# Minibinder mutants against N-(5'-phosphoribosyl)anthranilate isomerase

The target is N-(5'-phosphoribosyl)anthranilate isomerase from *Citrifermentans bemidjiense*.

Target sequence: MTKVKICGITTLEDALMAVEAGADALGFVFFEKSPRYIGPEAAARIIRELPPFVQVVGLFVNAELDFVNRTADTCGLDLVQLHGEESPAYCGLVRRRVMKAFRVRGAESLAALADYKVSAYLLDAYSPASHGGTGERFDWDHAVAAKGQGRIVLAGGLDPDNVAQAVAKVAPYAVDVSSGVELSPGRKDPEKVRRLIAEAKKIALI

Starting binder sequence: QKSEEKNEELFEWFYELALEKIGSKSEEDRELLRKLLRKDQEGGRFEAYLIDSGDFVNHIAQVFDEEKRRQ

Structure prediction before any mutation:
Amino acid sequence: MTKVKICGITTLEDALMAVEAGADALGFVFFEKSPRYIGPEAAARIIRELPPFVQVVGLFVNAELDFVNRTADTCGLDLVQLHGEESPAYCGLVRRRVMKAFRVRGAESLAALADYKVSAYLLDAYSPASHGGTGERFDWDHAVAAKGQGRIVLAGGLDPDNVAQAVAKVAPYAVDVSSGVELSPGRKDPEKVRRLIAEAKKIALI
Amino acid sequence: QKSEEKNEELFEWFYELALEKIGSKSEEDRELLRKLLRKDQEGGRFEAYLIDSGDFVNHIAQVFDEEKRRQ
Repeated sequence: MTKVKICGITTLEDALMAVEAGADALGFVFFEKSPRYIGPEAAARIIRELPPFVQVVGLFVNAELDFVNRTADTCGLDLVQLHGEESPAYCGLVRRRVMKAFRVRGAESLAALADYKVSAYLLDAYSPASHGGTGERFDWDHAVAAKGQGRIVLAGGLDPDNVAQAVAKVAPYAVDVSSGVELSPGRKDPEKVRRLIAEAKKIALI
Repeated sequence: QKSEEKNEELFEWFYELALEKIGSKSEEDRELLRKLLRKDQEGGRFEAYLIDSGDFVNHIAQVFDEEKRRQ
């Protein structure tokens, strides 16, 4: 069963709603330039209220290593997501399990994955109009090919209307969703979150 | 040199996403899109969208539509 990460959590209400809907992981964005940014102390306050079996993921972009490791300790992060140009050596110095993100443009985008020995590889494989005007075709072949490298987390424009097709095509370890289930940046839509998780996990809504 | 190459790769990545979203075939629309993207790049706005391609697509579609109405 594909795992679901809901990223861009900024309030306790949204965090608890996502967990109740069946999210396996929550993402907290520690990148100040993101409209979904949350400060480490505010995130720690939310995280202390979470039930114990949800994964807590901190997202960083080209941050100082000491900031990453201190924030992981302060918040009690389970996993660190590195979404910038962080090197393989940098990943090895993070004191938590690492997920490294890559932007996919074509097969050559995947060459760098082999340089990384991390717990998961997140691929932003967004293709909004790849289907030549149809919503049925998704060009996720590169994500399929990357599964030989390790655990793939599929990201990039996923929403309740396309996630089932993405899961069927790619069969990833997990899907990652942020804006596709929001009312506005950093505020989640409970109906979209519930639908997204149900579609990704093939759970029927009555 | 490597910095310039990476910056151009990022621009092309955003450009291709934006072009797919607006669906235009016209060279006039392509040139307008490049202009808007260079403005966003120079203004540092690309960083706001680094981690969420869907958010970028929505942003650029809105900016493009607004600029087309002004013309």

All structures and binding changes here are computational predictions rather than experimental observations.

## Mutant 1

Changing the binder's glutamate 47 to tryptophan and aspartate 55 to threonine is predicted to diminish binding greatly. Glu47, in helix 3, forms a salt bridge with the target's Lys33, and Asp55, in helix 4, forms another with Arg36. Neither new side chain is charged, and the mutant cannot be placed reliably on the target. Losing both ion pairs is a plausible cause.

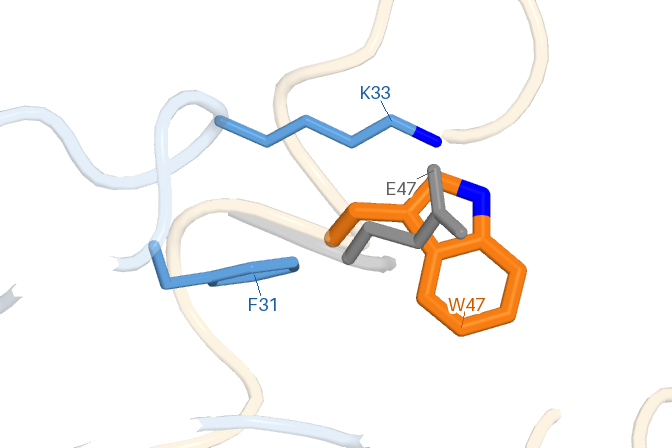
Glutamate 47 to tryptophan near the target's Phe31 and Lys33, with the old side chain gray, the new one orange and target residues blue. These views use one predicted model apiece and draw its polar contacts as dashes; the text follows the consensus of the predictions, so the two can differ.

## Mutant 2

With lysine 2 to leucine, leucine 50 to isoleucine and glycine 54 to alanine, the design is expected to be a stronger binder. In the loop before helix 4, Ile50 settles against the target's Val61, which leucine only grazed, while Ala54 adds a methyl group against Tyr126. Leu2 makes glancing contacts, but the binder's neighboring Ser3 now hydrogen-bonds to the target's Glu85. Better nonpolar fit and this new anchor may both help. All three replacements enter the running best.

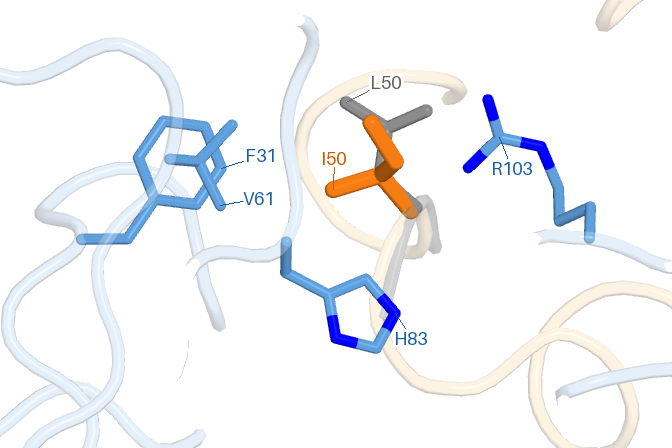
Leucine 50 to isoleucine among the target's Phe31, Val61, His83 and Arg103.

## Mutant 3

Tryptophan 13 to aspartate, together with serine 53 to threonine, is expected to enhance affinity. In helix 1, Trp13 lies against the target's Arg103 and Arg105; aspartate instead forms a salt bridge with Arg103 and still touches Arg105, a natural match for a basic patch. Thr53 preserves serine's contacts with the target's Asp124 and Tyr126 and adds a backbone hydrogen bond to Asp124. Either could account for the gain, and both are carried forward.

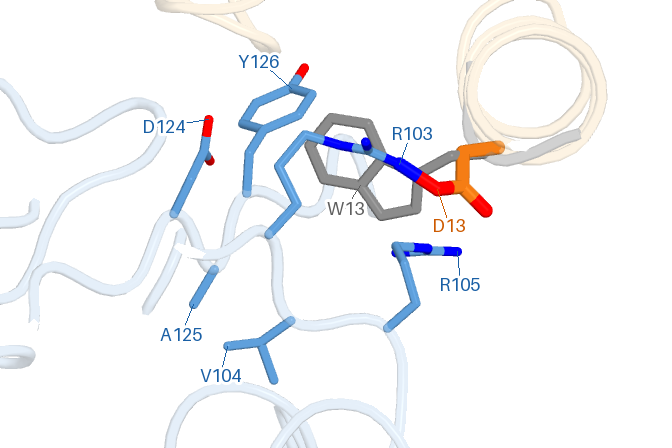
Tryptophan 13 to aspartate beside the target's Arg103, Arg105 and Asp124.

## Mutant 4

The combination of leucine 17 to glutamine, glutamate 47 to aspartate and valine 57 to isoleucine is predicted to bind worse. Gln17, in helix 1, gains a hydrogen bond to the backbone of the target's Tyr126, and Ile57 meets that residue as valine did. The shorter Asp47 still pairs with the target's Lys33 but loses Phe31, while the binder's Ile51 trades Val29 for Phe31 and Val61. These mixed changes point to no clear cause, and the running best stands.

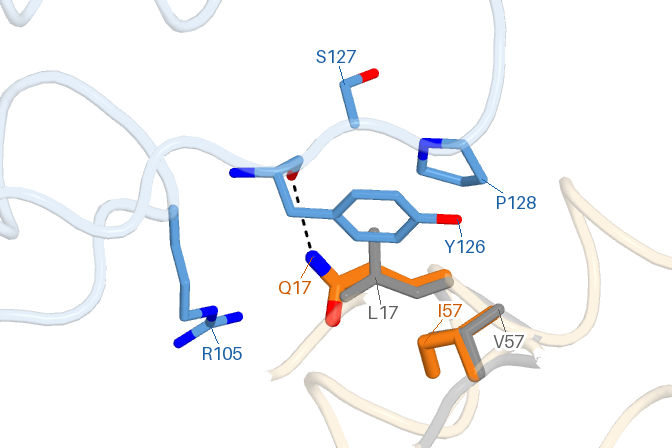
Leucine 17 to glutamine and valine 57 to isoleucine near the target's Tyr126, Ser127 and Pro128.

## Mutant 5

Lysine 6 to glutamine, paired with leucine 36 to isoleucine, is expected to reduce affinity. Position 36, in helix 2, stays off the interface. In helix 1, Gln6 still touches the target's Glu85 and removes a positive charge from beside Arg103, which might seem helpful. However, the backbone hydrogen bonds from the binder's Gln1 and Ser3 to the target's Asn62 and Glu85 disappear, suggesting a looser N-terminus.

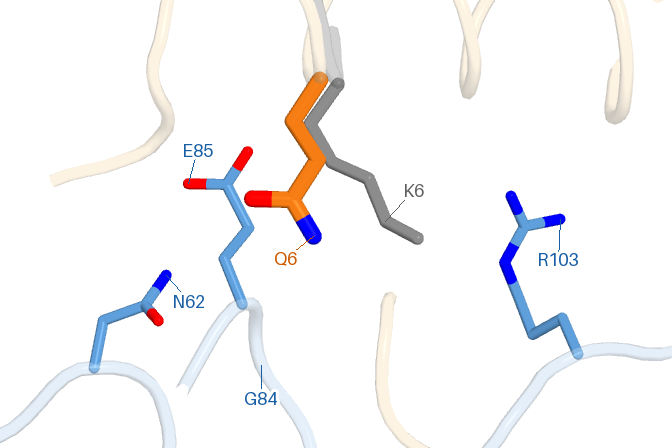
Lysine 6 to glutamine near the target's Asn62, Glu85 and Arg103.

## Mutant 6

On its own, aspartate 55 to asparagine gives what is expected to be a weaker binder. The amide keeps the contact with the target's Ser179, but the salt bridge to Arg36 becomes an ordinary hydrogen bond. Because the two side chains have nearly the same shape, the charge probably matters. The binder's N-terminal hydrogen bonds also go, and new contacts at its Ile50 and Ile51 do not compensate.

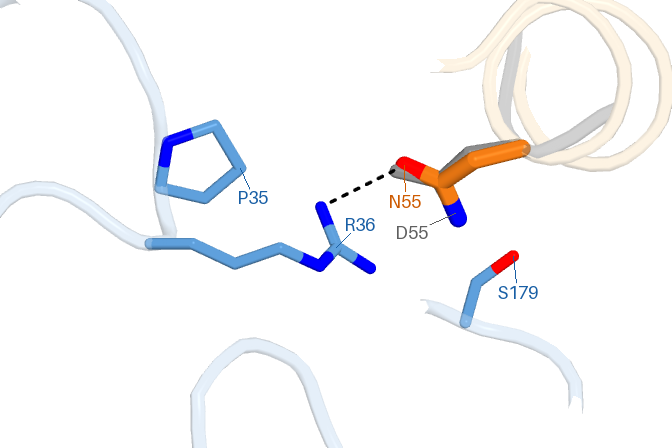
Aspartate 55 to asparagine beside the target's Pro35, Arg36 and Ser179.

## Mutant 7

The mutant carrying lysine 6 to glutamine and aspartate 55 to alanine is inferior by the computed score. Gln6 remains against the target's Glu85, whereas Ala55 gives up the Arg36 salt bridge and only brushes Ser179. Each replacement removes a charge from beside an oppositely charged partner, so either may contribute.

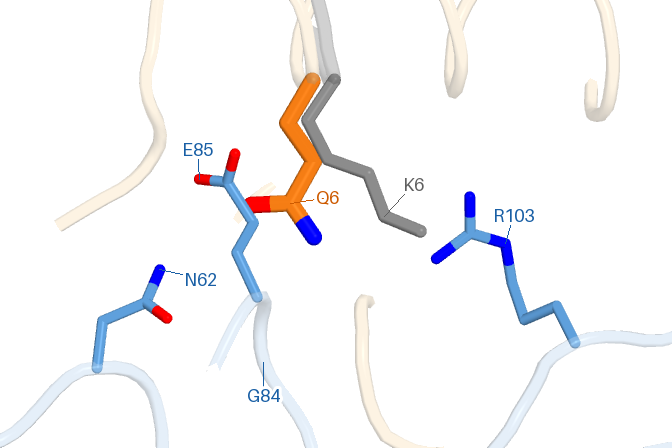
Lysine 6 to glutamine with the target's Asn62, Gly84, Glu85 and Arg103.

## Mutant 8

Replacing phenylalanine 14 with arginine is predicted to boost binding. Neither side chain at this helix 1 position makes lasting contact with the target, so the contacts offer no direct explanation. The binder's Lys6 is no longer close to the target's Arg103, and a small shift that eases their repulsion is one possibility. Arg14 joins the running best.

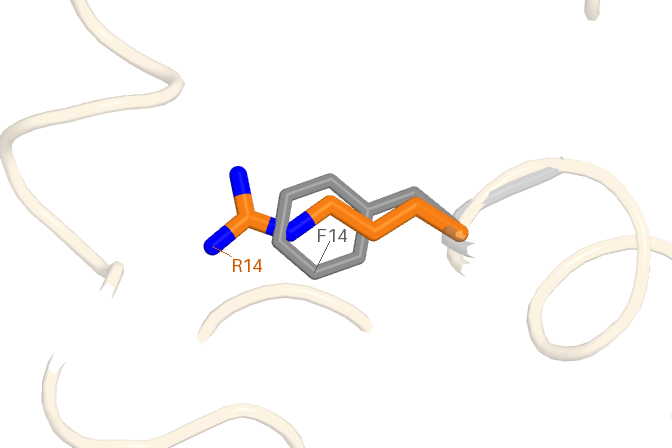
Phenylalanine 14 to arginine, with no target residue near enough to draw.

## Mutant 9

Lysine 6 to glutamine, now alone, is predicted to bind much worse. Contact with the target's Glu85 persists, but the binder's Gln1 loses its hydrogen bond to Asn62, and Ser3 loses both its backbone and side-chain bonds to Glu85. Lysine's positive charge may help hold the N-terminus against this acidic residue, and in this background there is no close repulsion from Arg103 for glutamine to relieve.

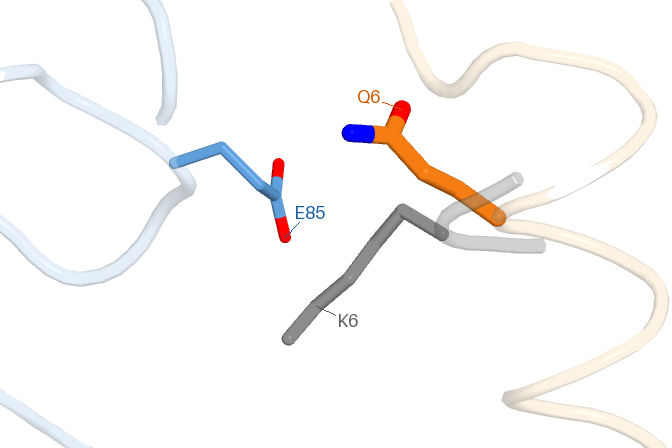
Lysine 6 to glutamine next to the target's Glu85.

## Mutant 10

Turning aspartate 13 to isoleucine is expected to reduce affinity sharply. In the running best, Asp13 forms salt bridges with both Arg103 and Arg105 of the target. Isoleucine only rests against Arg105, and the binder's N-terminal hydrogen bonds are lost too. This single replacement suggests that the arginine pair is better served by a carboxylate than by a hydrocarbon.

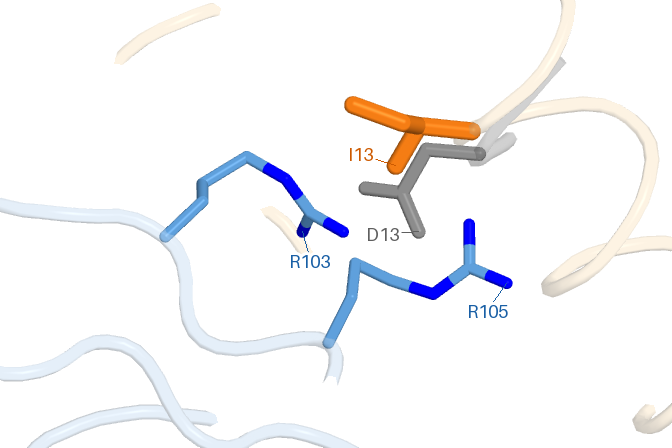
Aspartate 13 to isoleucine facing the target's Arg103 and Arg105.

## Mutant 11

Lysine 6 to glutamine, leucine 19 to alanine and aspartate 55 to alanine together make what is expected to be a far weaker binder. Position 19, in helix 1, is off the interface with either side chain. Ala55 cannot pair with the target's Arg36, the N-terminal hydrogen bonds vanish, and the binder's Arg14 approaches the similarly charged Arg103. Gln6 alone already carries a large predicted penalty, so the alanines' share is uncertain.

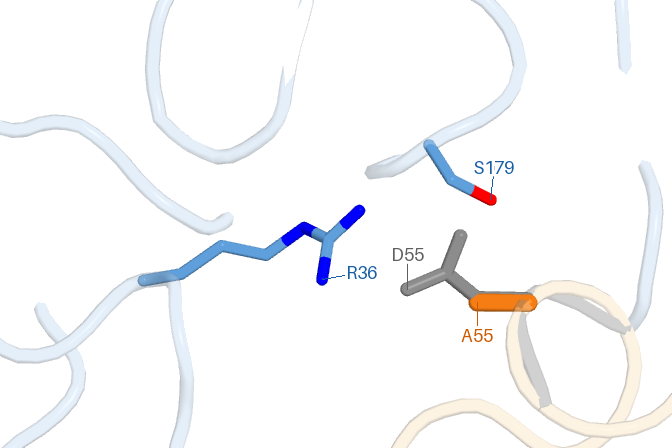
Aspartate 55 to alanine near the target's Arg36 and Ser179.

## Mutant 12

Glutamine 1 to phenylalanine with aspartate 55 to glycine is predicted to diminish binding substantially. Phe1 exchanges a backbone hydrogen bond to the target's Asn62 for nonpolar contact with Phe31 and Val61. Gly55 leaves the interface, and glycine may also destabilize helix 4. Although the binder's Asp52 takes over Arg36, its Asp13 and Glu47 lose their salt bridges to Arg103 and Lys33, which probably outweighs the new aromatic contact.

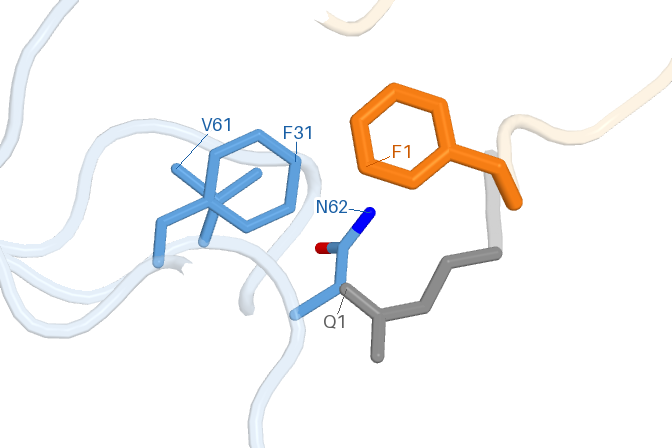
Glutamine 1 to phenylalanine by the target's Phe31, Val61 and Asn62.

## Mutant 13

With leucine 17 to valine and aspartate 52 to phenylalanine, the design is far inferior by the computed score. Val17 keeps touching the target's Pro128 and adds Arg105. Asp52, just before helix 4, hydrogen-bonds to the backbone and side chain of the target's Ser179; phenylalanine can do neither and lies against His83 instead. The binder's N-terminal hydrogen bonds also go. Position 52 is the likelier cause, though it is not tested alone.

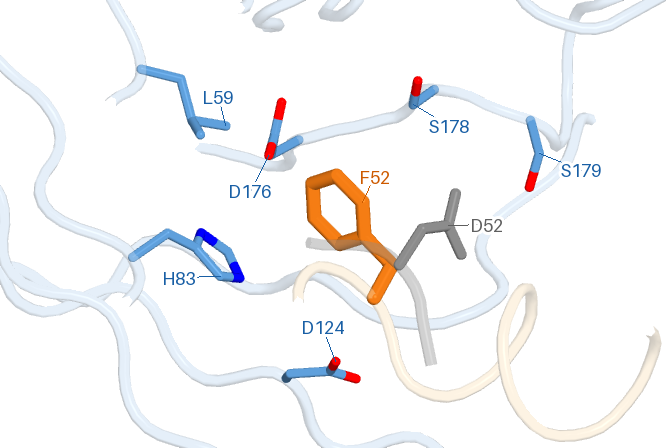
Aspartate 52 to phenylalanine among the target's His83, Asp124, Ser178 and Ser179.

## Mutant 14

Changing leucine 2 to tyrosine and serine 3 to phenylalanine is predicted to make binding much worse. Tyr2 drops leucine's light contacts, and Phe3 reaches the target's Val61 at the expense of serine's hydrogen bonds to Glu85. The binder's Gln1 also releases Asn62, and its Ile51 leaves Val29. Bulky rings seem a poor substitute for this polar anchor.

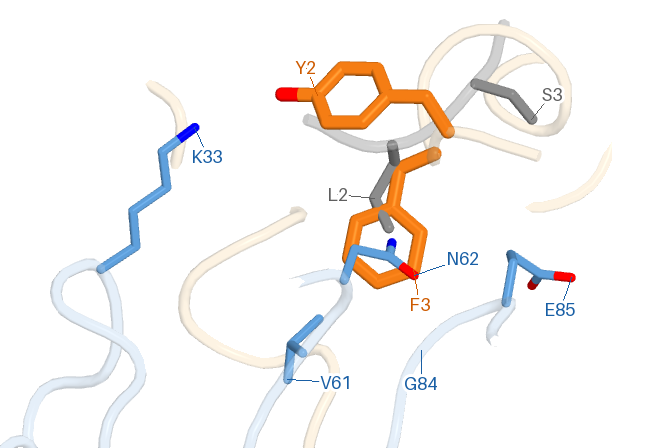
Leucine 2 to tyrosine and serine 3 to phenylalanine near the target's Val61, Asn62 and Glu85.

## Mutant 15

Arginine 69 to alanine leaves predicted binding essentially unchanged. This position, toward the end of helix 4, has no persistent contact with the target before or after, consistent with a neutral result. The running best keeps arginine.

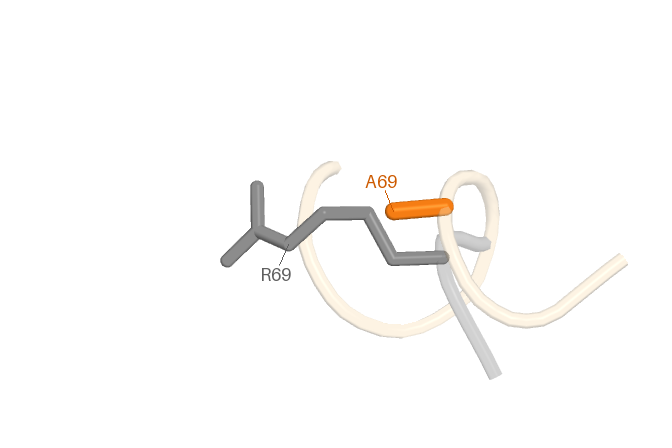
Arginine 69 to alanine, with no target residue within drawing range.

## The best design

Mutant 8 is the best overall and is predicted to bind far better than the start, with a confidently modelled interface. It carries Leu2, Asp13, Arg14, Ile50, Thr53 and Ala54.

Final binder sequence: QLSEEKNEELFEDRYELALEKIGSKSEEDRELLRKLLRKDQEGGRFEAYIIDTADFVNHIAQVFDEEKRRQ

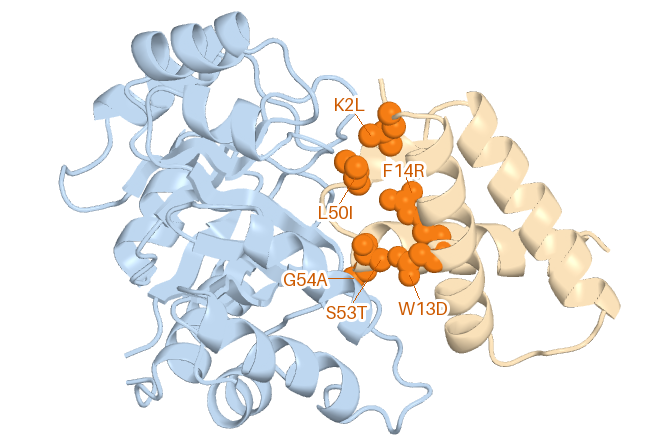
The final complex, with the target pale blue, the binder pale orange and side chains that differ from the start as orange spheres.

## What this target wants

The predictions favor acidic binder residues opposite the target's basic ones: Asp13 at Arg103 and Arg105, Asp55 at Arg36 and, with less direct evidence, Glu47 at Lys33. They also favor polar anchors, with the binder's Asp52 bonding to Ser179, Thr53 to Asp124, and Ser3 to Glu85, apparently supported by Lys6. Arg14 is preferred to phenylalanine despite making no steady contact.

The nonpolar contacts in the best model come largely from aliphatic binder side chains: Ile50 against Val61, Ile51 against Val29, Leu59 and His83, Ala54 and Val57 against Tyr126, and Leu17 against Pro128.

The predictions argue against neutralizing binder positions 6, 13 or 55. They also disfavor trading salt bridges or hydrogen bonds for aromatic bulk at positions 1, 3, 47 or 52, although each of those replacements comes paired with another.